The binder, an antibody Fv, covered a surface made of a helix, a short stretch of strand and neighbouring loops, where nonpolar side chains lay near a pair of arginines. This surface belonged to subunit 1 of a putative molybdopterin converting factor from Lentilactobacillus parafarraginis.

Target sequence: MMEVPIKLFAMLQEQLGPEVVISLPDSVTPSLIKTAMATVYPTAKASIDTARVAINQTFAVENQRYRLTAHDEVAIIPPVSGG

Starting design: VH: EVKLHQSGAELVNPGASVKISCKAPGYSITKDATEWVKQRPGHGLEWIGEIYALFGLANYNEKFKDKATFTADTSSNTAYMQLSSLTSDDSAVYYCAKDDITYWGQGTTVTVSS VL: DIELTQSPSSMYASLGERVTITCKASQDIGDMLNWFQQKPGKSPKTLIYHADNLADGVPSRFSGSGSGQDYSLIISSLEFEDMGIYYCLQFFSTPFTFGGGTKLELK

Predicted complex (target, then binder):
């Protein structure tokens, strides 16, 4: 487990602030990150479920495994309008 | 050194279910995913899927989604894989693994009788 | 799914010989590749993790190299106990997939 700062934008930033810190395994998937966030912040679950995960300013691939280090940047980016 | 211990060999009838356990004394099952792997002659090694015990989040290989079910008990530090509706194709050695398949269990042989 | 192609599928080698086994991925896997040795009746033993890191307790005659799609396992000087089957694994994306194996036998 490691403490990972998660950058937040748009409605998530308004609900939870610009950054939160959560505990994650070293090796993660986008689905795991979102599940962990929704577990810590259940009132934001709906907003988290519709958002996408980005790692180092690139949208993460759903089936891909990422081994996080202290140098990696993780963000949760709500969708643009249109649905 | 991480040592994974699996439950013992199983001889079972067709159509039955079997539940294999995996634990690692001194290694928390919440640290990373528990991976499950099948090995049989002529089919090589096949990844069945994984479970992140802390979140109860399972990810299955599509090939095994109707065959295997993963659970975990954090209080006993034990991960489980249940195999259902067993056929001769399920006769194999099954491994658990940790840390992106770096540490391996000793394997559990499942034999489905004819 | 990401396919891993190991070469050769089997080989014979002499004690002291340098042995190279290759694993080619169907796409770039970002060095997320492990190498295992398996002896008859035993579970796999990890030799190399993340393409080129030697696992604890593994002899220094083993090394890993490569990047992108092309990876190699090298035994600098073959010893009697190195007989067995060698596998690669990618853990870059699910489903995780293994190479078909390379059987290494002593002459």
């Amino acid at each position: 487990m490691m403490e990972v700062p998660i950058k937040l934008f748009a409605m998530l930033q308004e609900q939870l602030g610009p950054e939160v810190v959560i505990s994650l395994p070293d090796s993660v998937t986008p689905s795991l990150i979102k599940t962990a966030m929704a577990t810590v912040y259940p009132t934001a679950k709906a907003s988290i479920d519709t958002a996408r995960v980005a790692i180092n300013q690139t949208f993460a691939v759903e089936n891909q495994r990422y081994r996080l280090t202290a140098h990696d940047e993780v963000a949760i980016i709500p969708p643009v309008s249109g649905g | 050194e991480v040592k994974l211990h699996q439950s013992g060999a199983e001889l079972v009838n067709p159509g039955a279910s079997v539940k294999i356990s995996c634990k690692a004394p001194g290694y928390s099952i919440t640290k990373d995913a528990t991976e499950w792997v099948k090995q049989r002659p002529g089919h090589g090694l096949e990844w069945i899927g994984e479970i992140y015990a802390l979140f109860g989040l399972a990810n299955y290989n599509e090939k095994f989604k109707d065959k295997a079910t993963f659970t975990a008990d954090t209080s006993s530090n034990t991960a489980y894989m249940q195999l259902s509706s067993l056929t001769s194709d399920d006769s194999a050695v099954y491994y658990c693994a940790k840390d992106d398949i770096t540490y391996w269990g000793q394997g559990t042989t499942v034999t489905v009788s004819s | 799914d990401i396919e891993l192609t190991q070469s050769p599928s089997s080989m014979y080698a002499s004690l002291g010989e340098r042995v190279t086994i290759t694993c080619k991925a169907s796409q770039d896997i970002g060095d997320m590749l492990n190498w295992f040795q398996q002896k008859p009746g035993k579970s796999p033993k990890t030799l190399i993790y993340h393409a080129d890191n030697l696992a604890d307790g593994v002899p220094s005659r083993f090394s890993g190299s490569g990047s992108g799609q092309d990876y190699s396992l090298i035994i600098s000087s073959l010893e009697f106990e190195d007989m067995g089957i060698y596998y690669c694994l990618q853990f870059f994306s699910t489903p995780f997939t293994f190479g078909g194996g390379t059987k290494l036998e002593l002459k």

Binder residues carry the prefix H: for the heavy chain or L: for the light chain, and target residues have none. Numbering is sequential along each chain. All structures and outcomes were predicted computationally, and none was checked by experiment. Each trial made one mutation in the baseline, the best design up to that point.

The first trial, H:F55L, replaced a CDR-H2 phenylalanine that lay against Leu32, Thr35 and Ala36 of the target helix. Relative to the baseline, the mutant was predicted to bind far worse, and it was discarded. It could not be placed reliably on the target, so its contacts were unknown. Leucine may have lacked the reach and broad face with which the ring covered the helix.

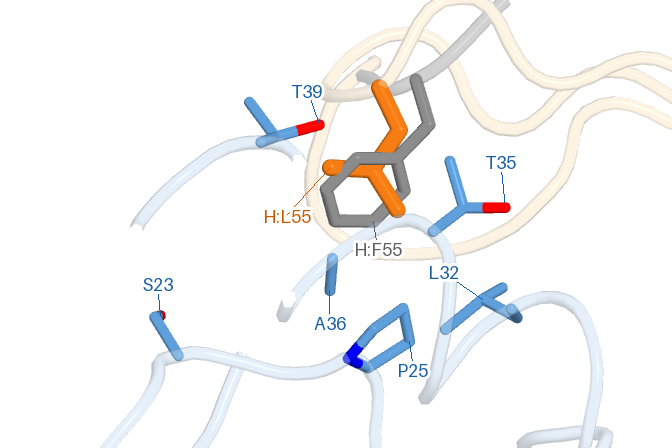
H:F55L, with the old side chain in gray, the new one in orange, and target residues including Leu32, Thr35 and Ala36 in blue. Throughout, dashed lines are the polar contacts of just the one model drawn; a bond that most other predictions lack is treated as absent in the text.

H:L57M altered a nearby leucine that also touched Leu32. Upon this mutation, the complex was predicted to form about as readily, and the baseline stood. Methionine kept the contact with Leu32 and reached Ser31, suggesting that one flexible nonpolar side chain could do much the same job as the other.

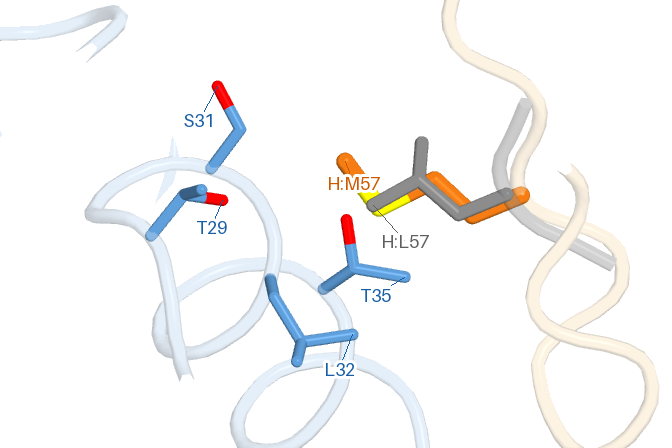
H:L57M beside target Ser31, Leu32 and Thr35.

H:Y52F removed the hydroxyl from a CDR-H2 tyrosine that rested on Pro25 and Leu32 and hydrogen-bonded to Arg65 and the Ser27 backbone. There was reason to expect stronger binding, and the mutant became the baseline. H:Phe52 retained only the contact with Leu32, so the contacts did not explain the gain. Possibly the hydrogen bonds had not repaid the cost of taking the hydroxyl out of water.

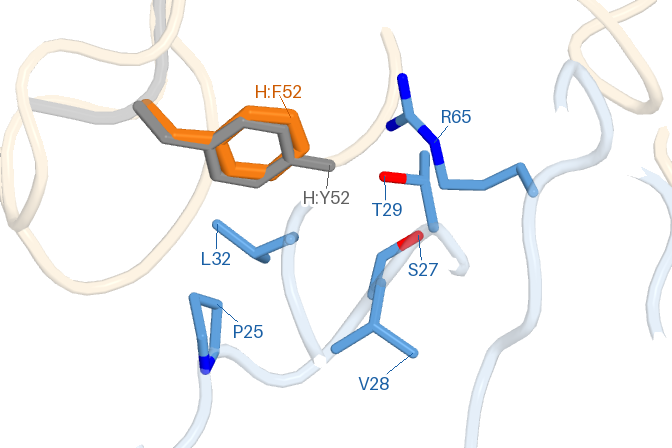
H:Y52F among target Pro25, Ser27, Leu32 and Arg65.

In CDR-L1, L:M32Y replaced a methionine lying against Arg65. The change was computed to be roughly neutral for binding and was not kept. Tyrosine still met Arg65 and added a hydrogen bond to the Arg67 backbone. Elsewhere, H:Leu57 gained contact with Ser31 while H:Leu54 lost contact with Met1, so gains and losses may have cancelled.

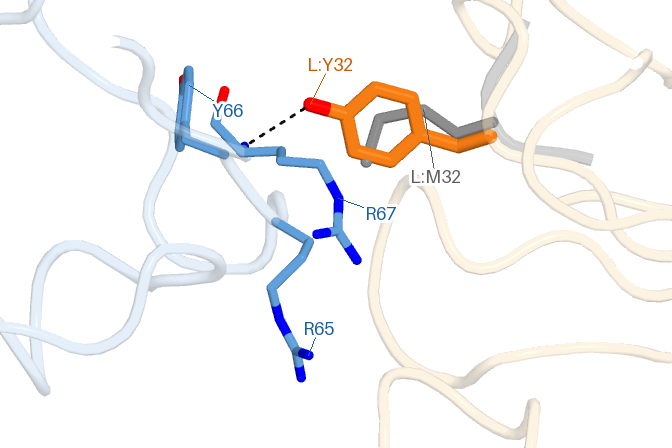
L:M32Y beside target Arg65, Tyr66 and Arg67.

L:T94L changed a CDR-L3 threonine that hydrogen-bonded to Asn63 through both its backbone and its side chain. The main finding was that it strengthened the predicted interaction, and it was carried forward. Leucine preserved the bond between the two backbones and exchanged the other bonds for packing against Asn63. H:Phe52 also gained contact with Pro25, while H:Phe55 parted from Thr35 and L:Ser93 eased away from Asn63. Covering this loop may have been worth more than the lost polar contacts, though the shifts elsewhere could have contributed.

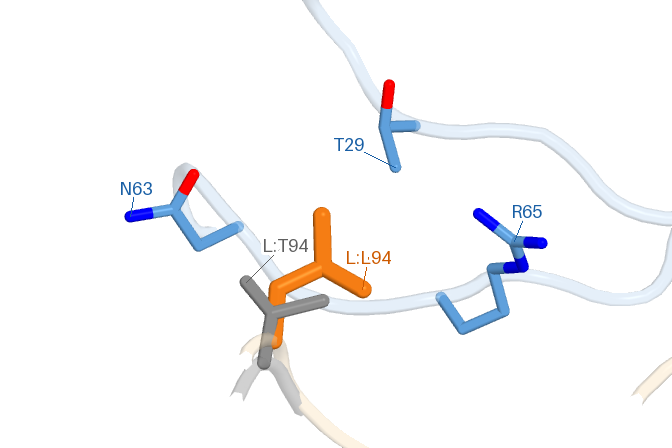
L:T94L near target Thr29, Asn63 and Arg65.

H:D32Y put a large ring in place of a CDR-H1 aspartate that only grazed Pro25. Compared with the baseline, this design was expected to bind worse, and aspartate stayed. The tyrosine found no lasting contact with the target, and Met1 lay against H:Lys31 instead of H:Leu54. The added bulk may have disturbed the neighbouring loops without supplying anything in return.

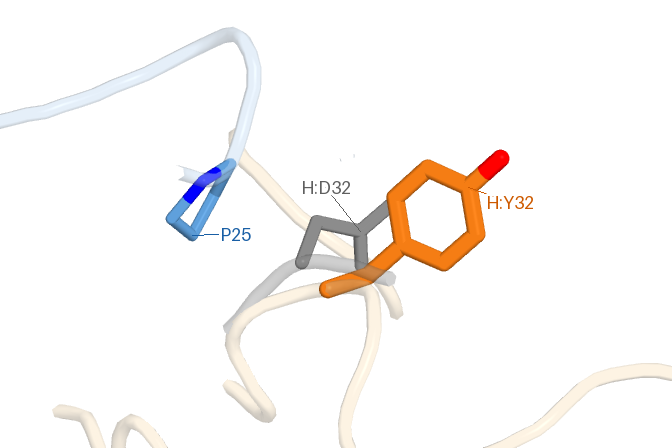
H:D32Y near target Pro25.

H:F52L exchanged the ring that now lay on Pro25 and Leu32 for a branched aliphatic side chain. With this mutation, the modelled complex formed far less readily, and the baseline was retained. No dependable bound arrangement emerged. Nonpolar character alone was apparently insufficient here, and the shape of leucine may have fitted poorly.

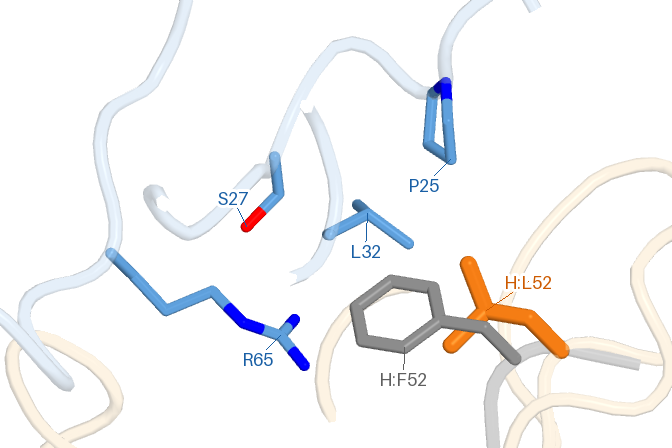
H:F52L among target Pro25, Ser27, Leu32 and Arg65.

L:F92E introduced a charge in CDR-L3, where phenylalanine leaned on Gln64 and its backbone hydrogen-bonded to that of Arg65. The prediction gave reason to expect weaker binding, and the mutation was dropped. Glutamate kept both contacts and even added a hydrogen bond to Gln64. A likely explanation was that partly burying a carboxylate cost more than the new bond returned.

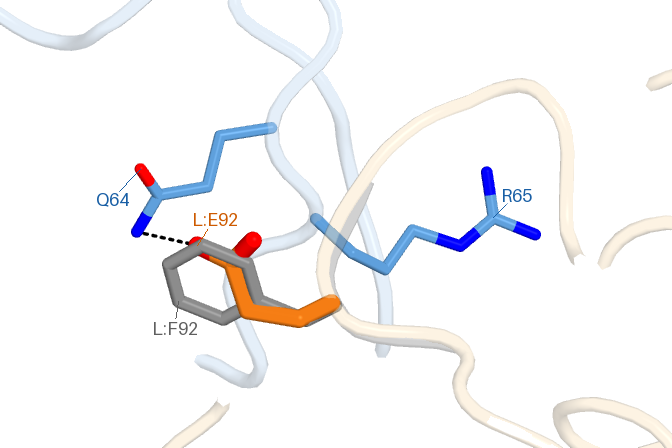
L:F92E beside target Gln64 and Arg65.

H:F55Y added a hydroxyl to the ring that, in this baseline, touched Leu32 and Ala36. The change was predicted to help binding and joined H:Y52F+L:T94L in the baseline. Tyrosine held both contacts, extended to Ser23 and Thr39, and hydrogen-bonded to the Ser23 backbone. It seemed to bridge helix and strand while preserving the aromatic face that leucine had lacked.

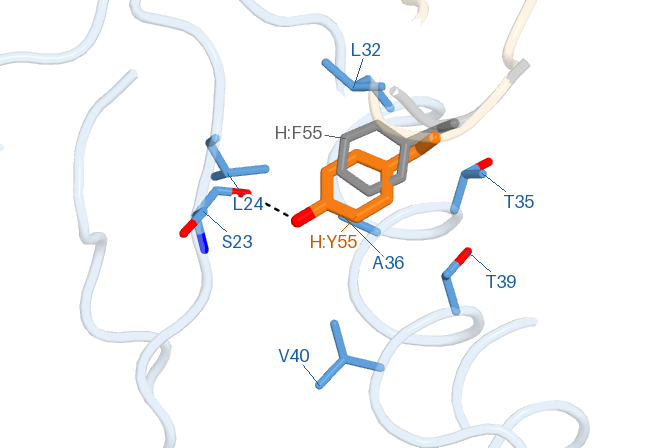
H:F55Y among target Ser23, Leu32, Ala36 and Thr39.

H:F52D placed a small acidic side chain where phenylalanine contacted Pro25 and Leu32. The point to note was that it left the computed interaction about the same, so phenylalanine remained. Aspartate touched only Leu32, and the contacts did not explain why it was tolerated when leucine was not. Attraction to nearby Arg65 may have compensated, although no salt bridge appeared, or the newly added H:Tyr55 may have made this ring less important.

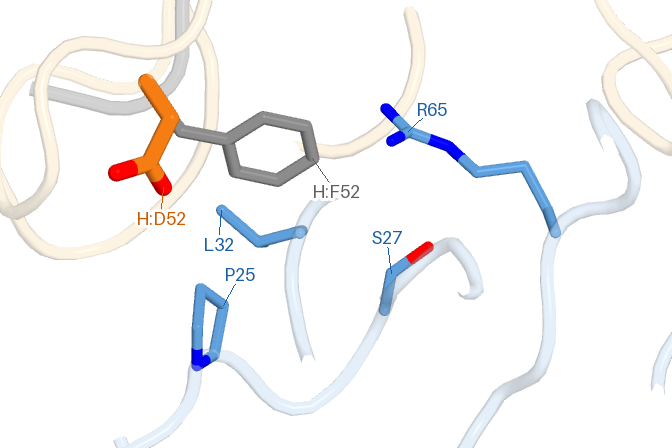
H:F52D among target Pro25, Ser27, Leu32 and Arg65.

L:S93M lengthened a CDR-L3 serine that merely brushed Asn63, Gln64 and Arg65. The mutant was predicted to bind about as well as the baseline and was set aside. Methionine settled against Asn63 and Gln64, but contact with these polar residues perhaps only offset the cost of ordering a flexible side chain.

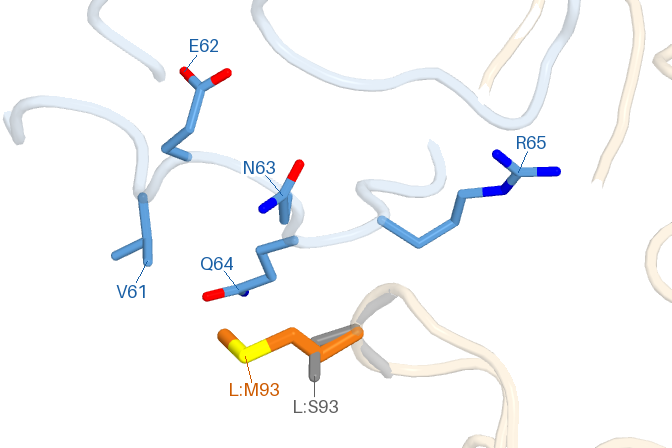
L:S93M alongside target Asn63, Gln64 and Arg65.

L:F92L returned to the phenylalanine that lay against Gln64 and shared a backbone hydrogen bond with Arg65. Upon this substitution, the complex was expected to form about as readily, leaving the baseline unchanged. Leucine reproduced both contacts. Together with the glutamate result, this suggested that the position favored a nonpolar side chain but did not require a ring.

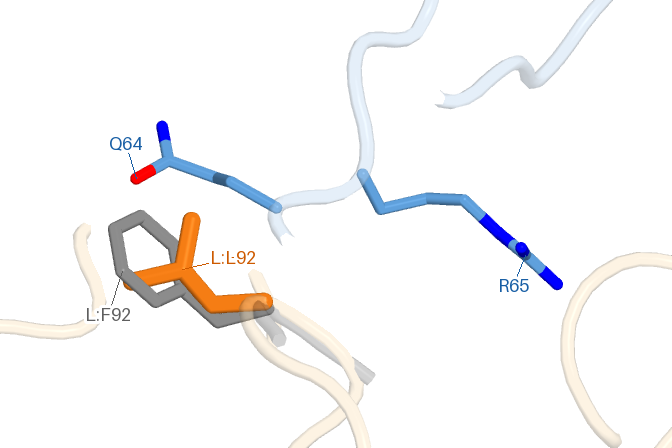
L:F92L beside target Gln64 and Arg65.

H:L54Y enlarged a CDR-H2 leucine that touched Met1, at the target's amino terminus. There was reason to expect neither stronger nor weaker binding, and leucine was kept. Tyrosine likewise touched only Met1, so its extra surface and hydroxyl apparently found nothing further to engage.

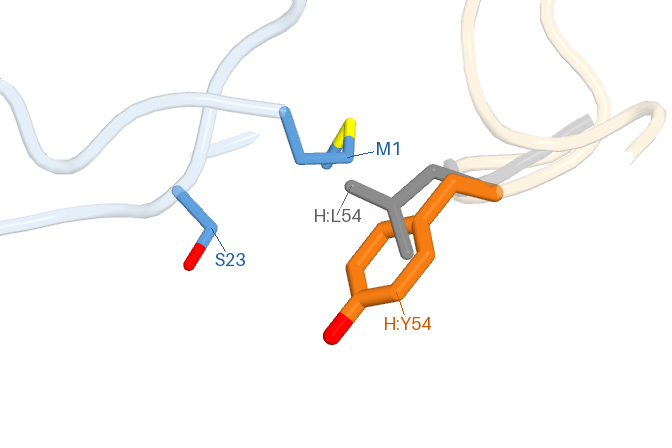
H:L54Y near target Met1 and Ser23.

H:L57I moved the branch point of the side chain resting on Ser31 and Leu32. The change hurt predicted binding and was rejected. Isoleucine kept Leu32 but touched Thr35 in place of Ser31. Because methionine had been tolerated, branching next to the backbone may have been what fitted this part of the helix poorly.

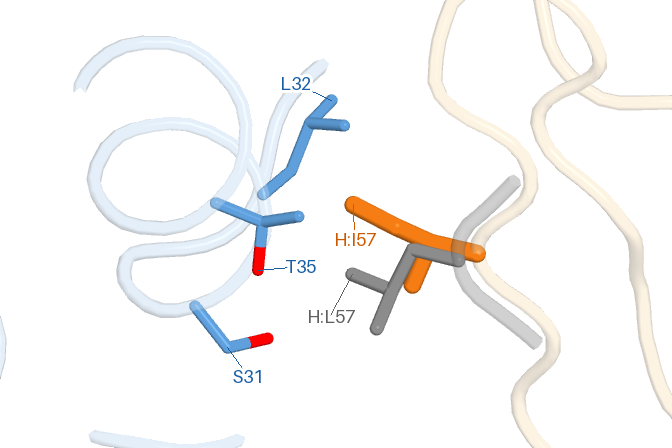
H:L57I beside target Ser31, Leu32 and Thr35.

H:D100A removed a CDR-H3 carboxylate that formed salt bridges with Arg65 and Arg67 and a hydrogen bond with Ser27. The essential result was a weaker predicted interaction, and aspartate was retained. Alanine made no persistent contact with the target. The loss most likely reflected the removal of a charge placed to serve both arginines at once.

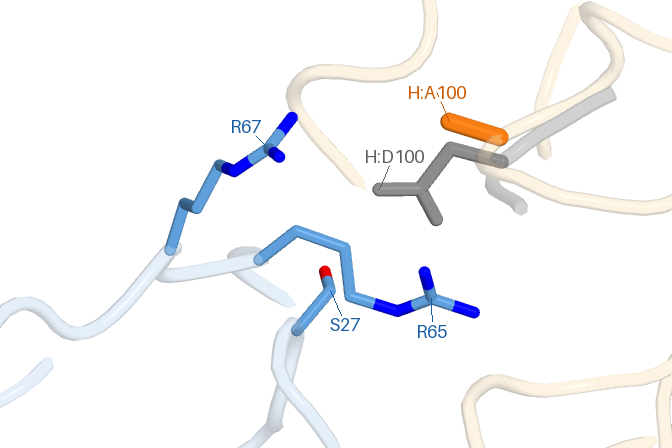
H:D100A near target Ser27, Arg65 and Arg67.

The best design overall carried H:Y52F+H:F55Y+L:T94L. It was predicted to bind far better than the starting design, and its interface was modelled with confidence.

Final design: VH: EVKLHQSGAELVNPGASVKISCKAPGYSITKDATEWVKQRPGHGLEWIGEIFALYGLANYNEKFKDKATFTADTSSNTAYMQLSSLTSDDSAVYYCAKDDITYWGQGTTVTVSS VL: DIELTQSPSSMYASLGERVTITCKASQDIGDMLNWFQQKPGKSPKTLIYHADNLADGVPSRFSGSGSGQDYSLIISSLEFEDMGIYYCLQFFSLPFTFGGGTKLELK

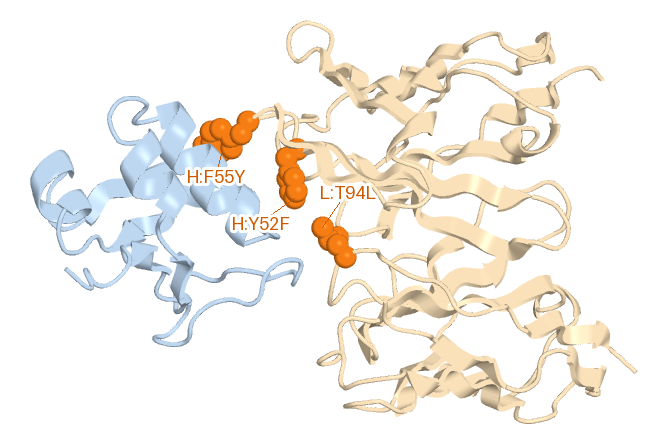
The whole final complex, with the target in pale blue, the binder in pale orange and the side chains that differ from the start as orange spheres.

Taken together, the predictions favored a binder that met the target's arginines with acidic residues. H:Glu35 and H:Glu50 paired with Arg65, H:Asp99 with Arg67, and H:Asp100 with both, although only the last was tested by mutation. L:Met32 and L:Phe96 lay against Arg65. Along the same target loop, the favored arrangement combined backbone hydrogen bonds with nonpolar side chains: leucine at L:94 and either phenylalanine or leucine at L:92.

Around Leu32 on the helix, the predictions favored particular shapes in CDR-H2: tyrosine at H:55 to span helix and strand, leucine or methionine at H:57, and phenylalanine at H:52, where aspartate did about as well in a design containing H:Tyr55. They argued most strongly against leucine at H:52 or H:55, and also against isoleucine at H:57, tyrosine at H:32, glutamate at L:92 and loss of the carboxylate at H:100. Larger side chains at L:32, L:93 and H:54 brought no predicted benefit, even where they added contacts.